Client: My minibinder is aimed at a stretch of helix, strand and loop on the surface of [ribosomal protein bS18]-alanine N-acetyltransferase.

The target is: MLQIAPLDWQPEIVVVEQQAHALAWSERLLQSCFGSGYKNWGAWVDQHLAAFLIVQEVLDEWTVMNIATAVRFQRQGVATQLIQHLQKQASQQQAIIWLEVRASNEAAIQLYLKCGFVERGKRARYYRNADDTREDAIVMSWQA

The starting binder is: MKTKEDLIILLEFYLEHEDPNVLSMFMKSINEDAKEIKEKHKERLSDGDYYEYYDKNSEVVKEMIKELEK

Modelled complex:
């Protein structure tokens, strides 16, 4: 069964990151997000890390800096459950959750909308694509 | 808390991959060595939606790396 809990540093995070993202964060960059100012969560299926969430906390504003799901666990609702867990935590602390998502990532946008996130703005040509073109970011937030 | 070396890694990753979330992470980080540097440059950085703003941010980021490396 899927279990969600606070995530401490472990090498499997690098593996999940590399599976989830074409432009993966480095091990050093990932490690730098484990400490004061971060609220990180993992999702496990049995003893395997299926997904993780890196969240930077500044006062009552929480920003999703990275979310990654291992390839064998993708499209099984794992990311949704991580986001819903974060929303429960944010509700208890009266925090607002912010995120930015590529405009082309329709699946993620629909996931966030179904979770109750609201589009707040758009940043034109914010993300670089692999072919050197750029695409917009959709800025979204959630508050209980 | 990020170290000075962690912050340089963030900025170098930003220059190489142009991941704007990484620049945001740098600006929101807590580090006493970087506090004055971030304050000095924050009005020069843009979260704008034009290609021109990205090129300007890269120039500012290169300056911040040099200042952090001192």
């Amino acid at each position: 069964m899927l279990q969600i809990a606070p995530l401490d540093w472990q090498p499997e995070i690098v593996v999940v990151e590399q599976q989830a993202h074409a432009l993966a964060w480095s091990e050093r960059l990932l490690q730098s997000c484990f400490g004061s100012g971060y609220k990180n969560w993992g999702a496990w299926v049995d003893q395997h890390l299926a997904a993780f969430l890196i969240v930077q906390e500044v006062l009552d504003e929480w920003t999703v800096m990275n979310i990654a799901t291992a390839v064998r666990f993708q499209r099984q609702g794992v990311a949704t459950q991580l986001i819903q867990h974060l929303q429960k935590q944010a509700s208890q602390q009266q925090a607002i959750i912010w995120l930015e998502v590529r405009a082309s990532n329709e699946a993620a946008i629909q996931l966030y909308l179904k979770c109750g996130f609201v589009e707040r703005g758009k940043r034109a040509r914010y993300y670089r694509n692999a072919d050197d073109t750029r695409e917009d970011a959709i800025v979204m937030s959630w508050q209980a | 808390m990020k170290t000075k070396e962690d912050l340089i890694i963030l900025l170098e990753f930003y220059l190489e991959h142009e991941d704007p979330n990484v620049l945001s992470m740098f600006m929101k980080s807590i580090n006493e060595d970087a506090k004055e540097i971030k304050e000095k440059h924050k009005e020069r950085l843009s979260d704008g939606d034009y290609y021109e703003y990205y090129d300007k941010n890269s120039e500012v980021v290169k300056e911040m790396i040099k200042e952090l490396e001192k």

What does that surface offer?

Consultant: A helix bearing Leu29 and Ser32, loops with Trp25 and Tyr38, and strands carrying Val58, Met65, Glu100, Tyr126 and several arginines. All structures, and all verdicts on whether a change helps binding, are computed rather than measured. Each step mutates the template, the best binder so far. Initially that is your starting design, which the model cannot place reliably.

Client: What does Glu5Asp/Glu18Asp/Tyr54Arg do?

Consultant: It ranks about the same, so the template stays. Two acids shorten, in helix 1 and a loop, and a helix 4 aromatic becomes charged. Neither design has a dependable pose from which to read contacts.

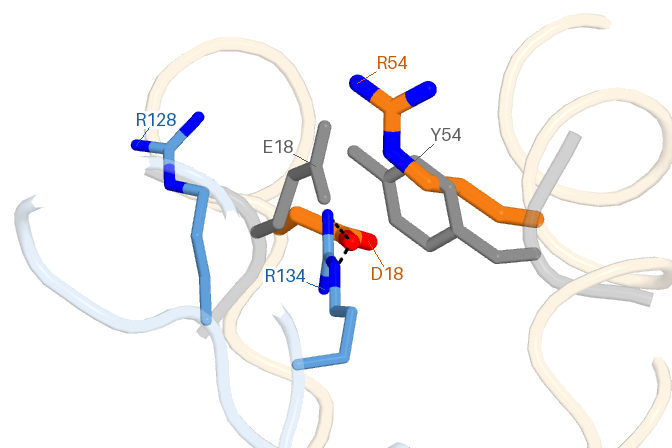
Glu18Asp and Tyr54Arg with target Arg128 and Arg134; old side chains are gray, new ones orange and target residues blue. Here and below, any dashes link polar atoms that lie close in one sampled model; a bond that most other predictions lack is treated as absent in the text.

Client: And Leu10Phe/Asn21Gln?

Consultant: No predicted change, and neither is kept. An aromatic in helix 1 and a longer amide in helix 2 leave the placement just as uncertain.

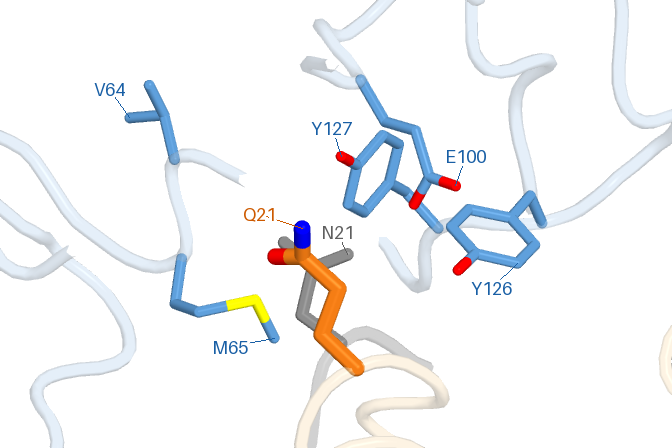
Asn21Gln with target Met65, Glu100, Tyr126 and Tyr127.

Client: How does Asp6Lys/His17Asn/Ser24Arg fare?

Consultant: It ranks better and becomes the template, now with a credible pose. In helix 1, Lys6 lies against target Ser32 and hydrogen-bonds to the target's Phe34 backbone, while Asn17 bonds through its backbone to target Arg128. In helix 2, Arg24 rests on target Tyr126, though near the like charge of target Arg123. This step cannot apportion the credit.

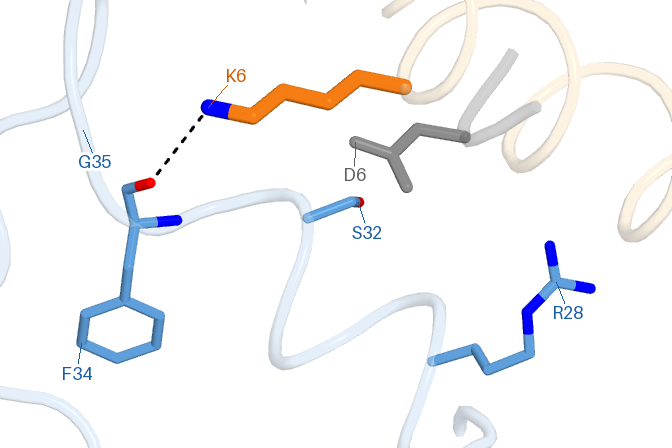
Asp6Lys with target Arg28, Ser32, Phe34 and Gly35.

Client: What about Ile9Arg/Ile30Leu/Asp49Gln?

Consultant: A large predicted loss, so it is dropped, and the pose becomes unreliable again. In the template, Ile9 of helix 1 nestles against target Arg28, Leu29 and Ser32. Among the loop residues, Ile30 meets target Val58 and Asp49 grazes target Ala124 and Arg125. Arg9 might repel target Arg28, but it is only one of three suspects.

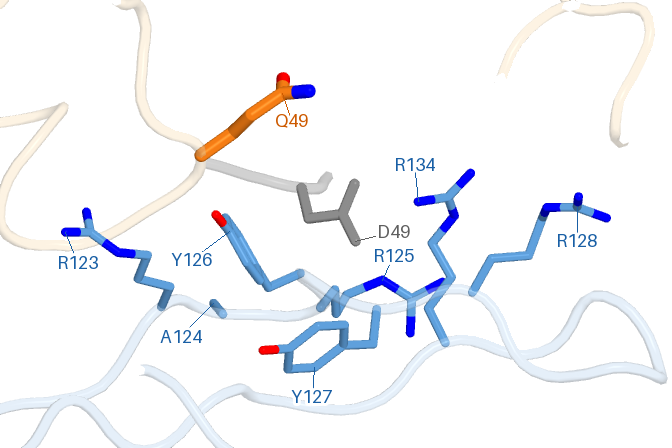
Asp49Gln, overlaid on the earlier design's pose, with target Arg123, Ala124 and Arg125.

Client: What if Arg24Ser is made alone?

Consultant: It scores level with the template, which keeps Arg24. Serine gives up most of the contact with target Tyr126 but also removes the charge near target Arg123, and the effects may cancel. That suggests the earlier gain owes more to binder positions 6 or 17.

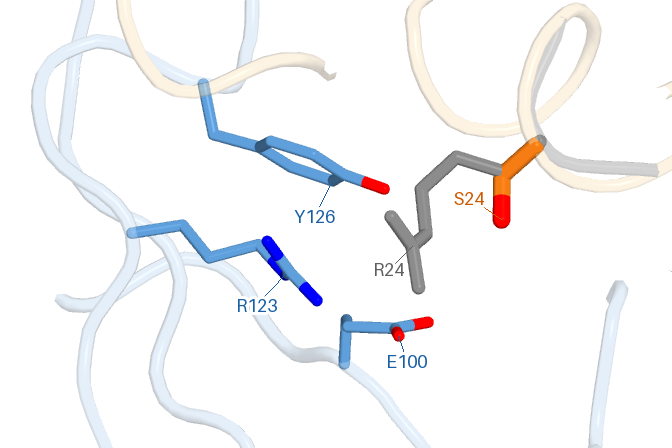
Arg24Ser with target Glu100, Arg123 and Tyr126.

Client: And Asn21Trp?

Consultant: This is expected to be a weaker binder and is discarded. Asn21, in helix 2, touches and hydrogen-bonds to target Tyr126, whereas with tryptophan no trustworthy pose emerges. The bulky, rigid ring probably fits poorly here.

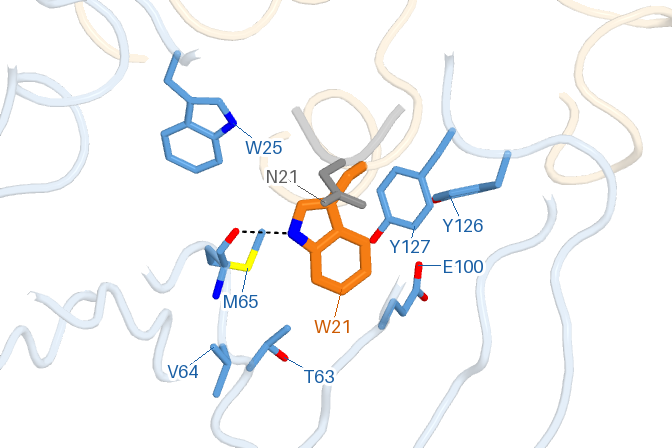
Asn21Trp with target Trp25, Met65, Glu100 and Tyr126.

Client: What comes of Glu5Gln?

Consultant: The ranking holds steady, and Glu5 stays. This helix 1 acid only brushes target Arg28 and glutamine makes no lasting contact, so the charge appears to contribute little.

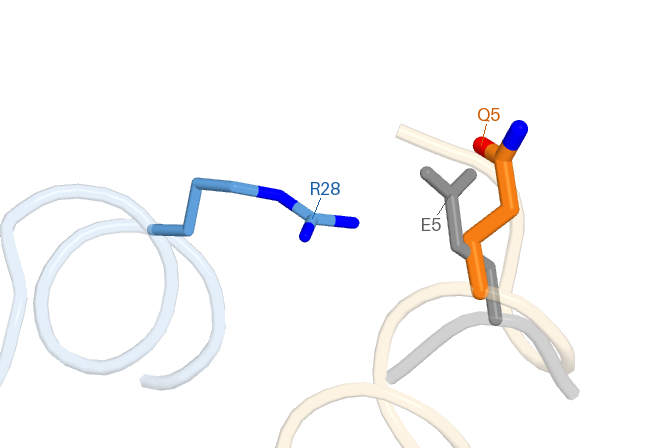
Glu5Gln with target Arg28.

Client: How about Phe13Tyr/Asn21Lys?

Consultant: The pair is predicted to stabilize the complex and enters the template. Lys21 trades the hydrogen bond to target Tyr126 for one to the target's Met65 backbone, lies along both residues, and forms a salt bridge with target Glu100. A long, flexible chain with a positive tip plausibly suits that spot. In helix 1, Tyr13 keeps phenylalanine's contact with target Leu29 but loses target Trp25. Binder Val22 also gains target Leu29, while binder Leu10 and Arg24 loosen their contacts. The salt bridge is an appealing explanation, but neither mutation is tested alone.

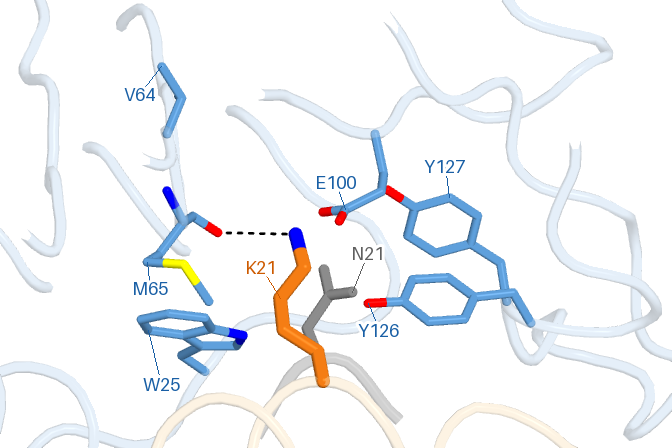
Asn21Lys with target Met65, Glu100, Tyr126 and Tyr127.

Client: What does Pro20Asn give?

Consultant: A predicted gain, carried forward. Both residues, early in helix 2, lean on target Tyr126, so the local contact doesn't explain it. Elsewhere, binder Tyr13 reaches target Trp25, Arg24 regains target Tyr126, and Asp47 forms a salt bridge with target Arg123. Removing proline's constraint may let the binder settle more closely.

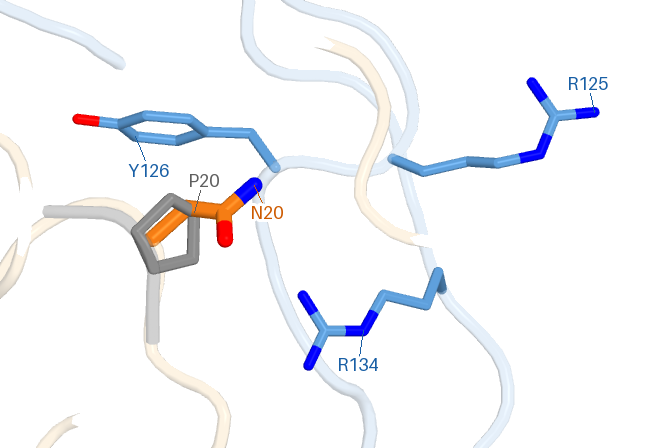
Pro20Asn with target Arg125, Tyr126 and Arg134.

Client: And Leu10Lys?

Consultant: It scores above the template and replaces it. Leucine, in helix 1, only skims target Leu29 and Ser32. Lysine hydrogen-bonds to the backbone and side chain of target Ser32 and to target Tyr38, so its amine seems to find oxygens that leucine cannot use. Binder Tyr13 adds contact with target Ser26, Asp19 bonds to target Trp25, and Asn20 to the target's Tyr126 backbone. The gain comes despite binder Asp47 losing its salt bridge and Asp49 its contacts with target Ala124 and Arg125.

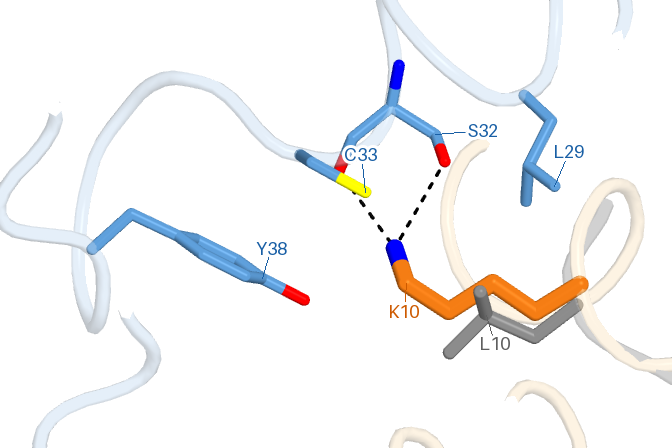
Leu10Lys with target Leu29, Ser32, Cys33 and Tyr38.

Client: Where does Met25Leu land?

Consultant: Below the template, so methionine stays. From helix 2, Met25 fits among target Trp25, Cys33, Tyr38, Gln56 and Met65. Leucine keeps the last two and a backbone hydrogen bond to Gln56, and adds target Thr63, but loses the first three. The shorter, branched chain probably fills this pocket less well.

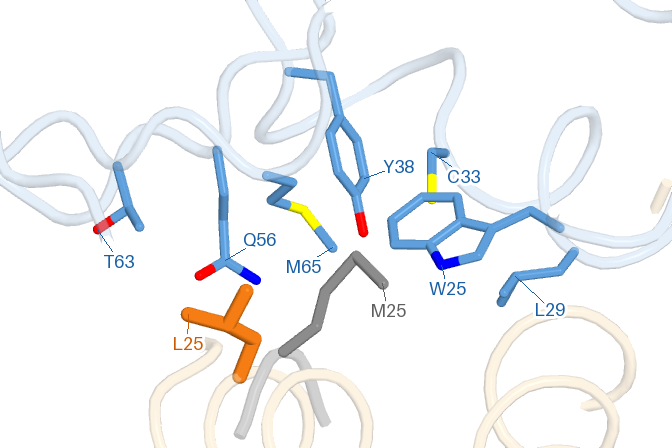
Met25Leu with target Trp25, Cys33, Tyr38, Gln56 and Met65.

Client: What about Lys10Glu/Lys28Phe?

Consultant: It ranks far worse and is set aside. Glu10 loses lysine's hydrogen bonds to target Ser32 and Tyr38, as fits a carboxylate with no hydrogen to donate. In helix 2, Phe28 merely grazes target Gln56 and Val58, much as lysine does. Binder Ile9 also leaves target Ser32, and Lys21 swaps a bond to target Tyr127 for one to the target's Val64 backbone.

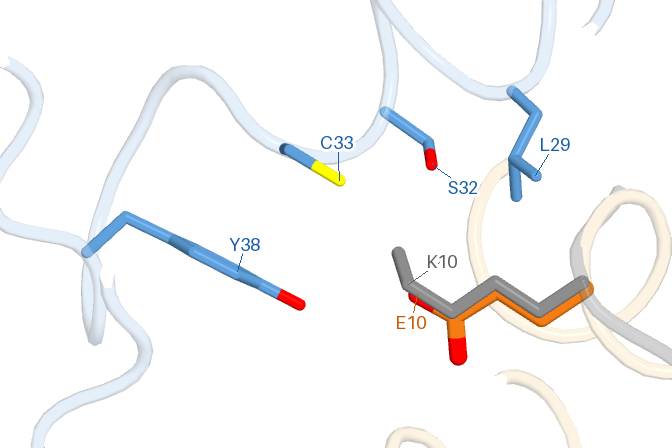
Lys10Glu with target Leu29, Ser32, Cys33 and Tyr38.

Client: And Lys10Glu/Val22Ala/Met25Leu?

Consultant: This is expected to be a much weaker binder, and the template stands. The position 10 hydrogen bonds vanish, and Ala22, in helix 2, seems too small to reach target Trp25 and Leu29 as valine does. Leu25 keeps most of methionine's neighbours here, so its contacts explain little. Binder Glu52 gains a salt bridge to target Arg125 without rescuing the design.

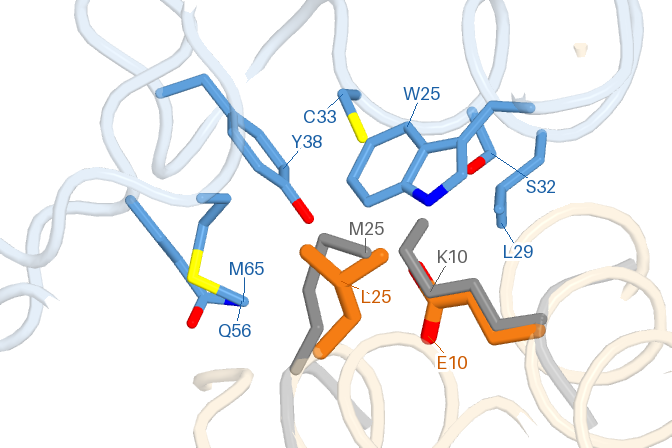
Met25Leu and Lys10Glu with target Trp25, Leu29, Ser32, Tyr38 and Met65.

Client: How does Lys10Glu/Met25Leu/Lys28Phe compare?

Consultant: It scores far below the template and is not kept. Glu10 again lacks the hydrogen bonds, Leu25 loses target Cys33 and Tyr38, and Phe28 stays peripheral. Binder Met1, Ile9 and Lys21 also shed contacts, suggesting a wider loosening.

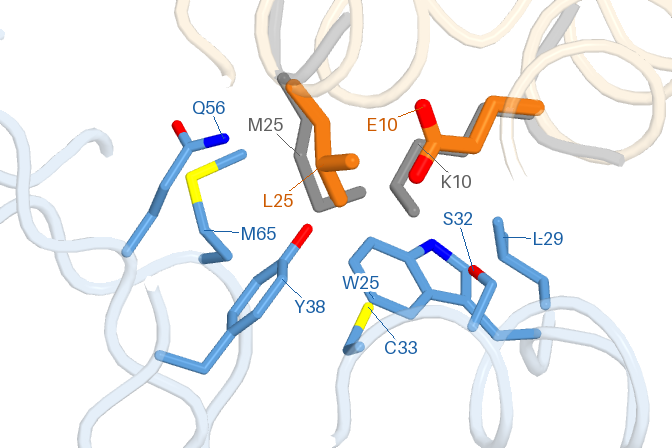
Met25Leu and Lys10Glu with target Trp25, Ser32, Cys33, Tyr38 and Met65.

Client: What happens with Lys10Glu/Asn17His?

Consultant: It is predicted to destabilize the complex, so both are dropped. His17 keeps the backbone bond to target Arg128, while Glu10 forfeits its bonds to target Ser32 and Tyr38. Binder Lys6 shifts its backbone partner from target Phe34 to Ser36, Lys21 loses its bond to target Tyr127, and Asp47 regains target Arg123. The contacts point toward Glu10, though it is never tested alone.

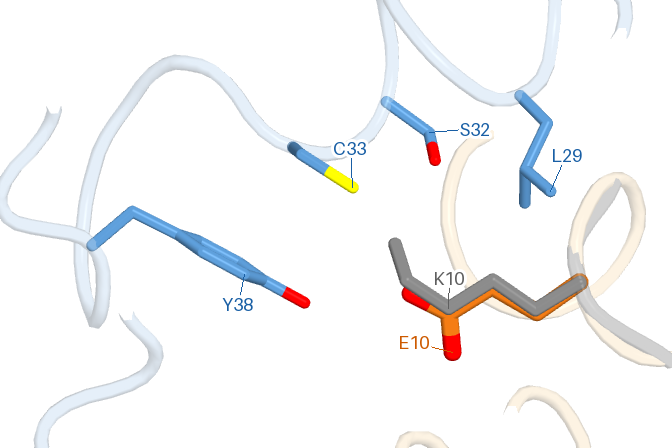
Lys10Glu with target Leu29, Ser32, Cys33 and Tyr38.

Client: And Lys28Phe by itself?

Consultant: It ranks worse, so lysine remains. Both side chains only brush target Gln56 and Val58, and phenylalanine loses a faint touch on target Thr63. That hardly explains the result; perhaps a mostly exposed position is better left polar.

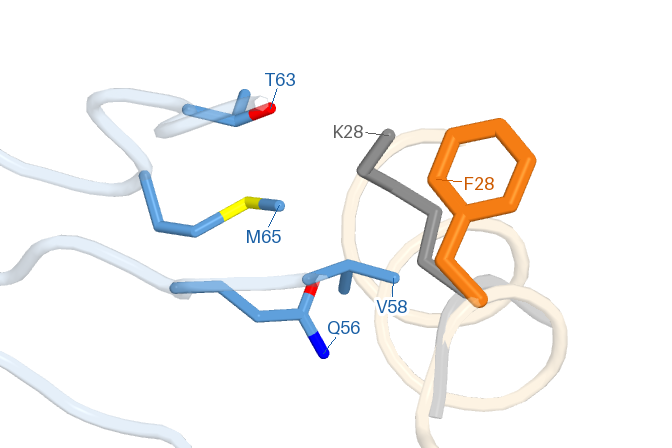
Lys28Phe with target Gln56, Val58, Thr63 and Met65.

Client: What about Lys28Phe/Ile30Leu?

Consultant: A predicted loss, leaving the template unchanged. Leu30 keeps isoleucine's loop contact with target Val58 and adds target Leu59, but Phe28 is still marginal and binder Lys21 loses its salt bridge to target Glu100. Since Phe28 alone also ranks worse, leucine need not be to blame.

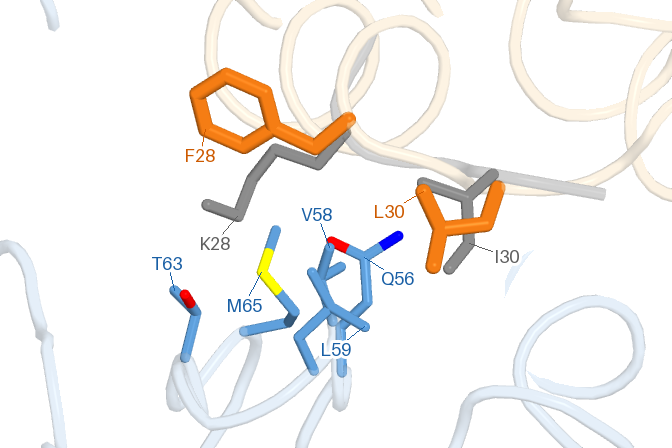
Ile30Leu and Lys28Phe with target Gln56, Val58, Leu59 and Thr63.

Client: What does Lys2Ser do?

Consultant: It ranks about level and is not adopted. Neither residue, in the binder's opening loop, stays in touch with the target.

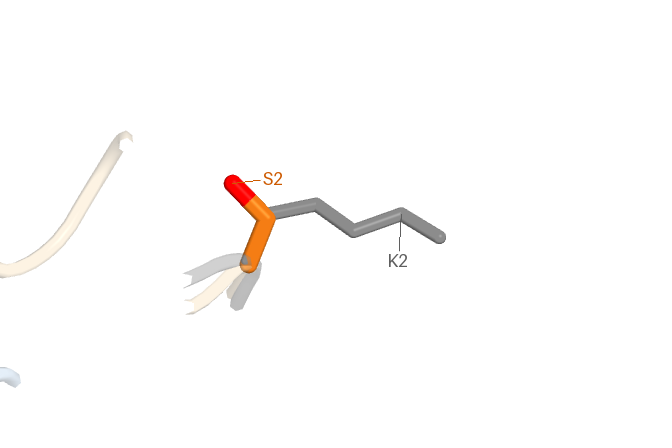
Lys2Ser, with no target residue near enough to draw.

Client: And Asn17His/Lys28Phe?

Consultant: The pair scores below the template and is left out. His17 preserves the backbone bond to target Arg128, and Phe28 just skims target Val58. The outcome resembles that of Phe28 alone, so histidine's effect is unclear.

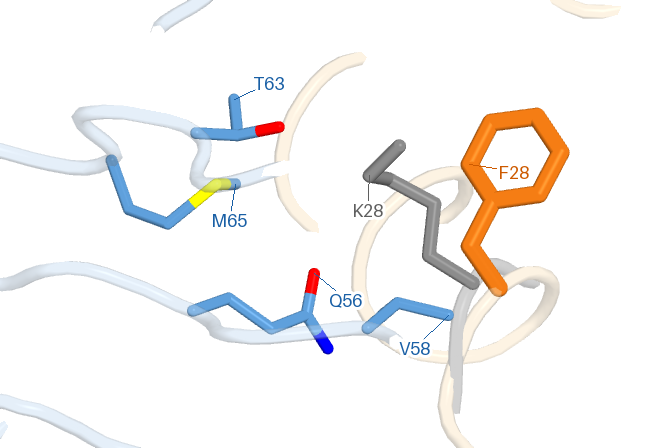
Lys28Phe with target Gln56, Val58, Thr63 and Met65.

Client: Which design comes out best overall?

Consultant: The template carrying Asp6Lys/Leu10Lys/Phe13Tyr/His17Asn/Pro20Asn/Asn21Lys/Ser24Arg. It ranks far better than the start, with a confidently predicted interface.

Its sequence is: MKTKEKLIIKLEYYLENEDNKVLRMFMKSINEDAKEIKEKHKERLSDGDYYEYYDKNSEVVKEMIKELEK

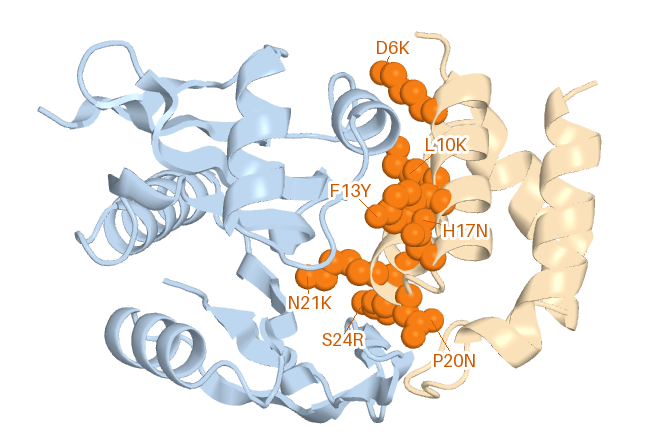
The final complex, with the target pale blue, the binder pale orange and side chains that differ from the start as orange spheres.

Client: So what does this target want from a binder?

Consultant: The predictions favor an interface carried by the binder's first two helices, with lysines reaching polar groups around a hydrophobic centre. Lys10 donates hydrogen bonds to target Ser32 and Tyr38, Lys6 to the target's Phe34 backbone, and Lys21 pairs with target Glu100 beside Tyr126 and Tyr127. The evidence is most direct for Lys10, as the other two arrive with companions.

At the centre, they favor flexible methionine at binder position 25, against target Trp25, Cys33, Tyr38 and Met65. Binder Ile9, Tyr13 and Val22 supply nonpolar surface along the target's Trp25-to-Ser32 stretch, and Ile30 covers target Val58, though none of these is varied alone. Asparagine is preferred to proline at binder position 20, while positions 2, 5 and 24 tolerate the substitutions tried.

They disfavor tryptophan at binder position 21, leucine at 25 and phenylalanine at 28. On evidence from combinations only, they also argue against glutamate at 10 and suggest caution with arginine at 9 and alanine at 22.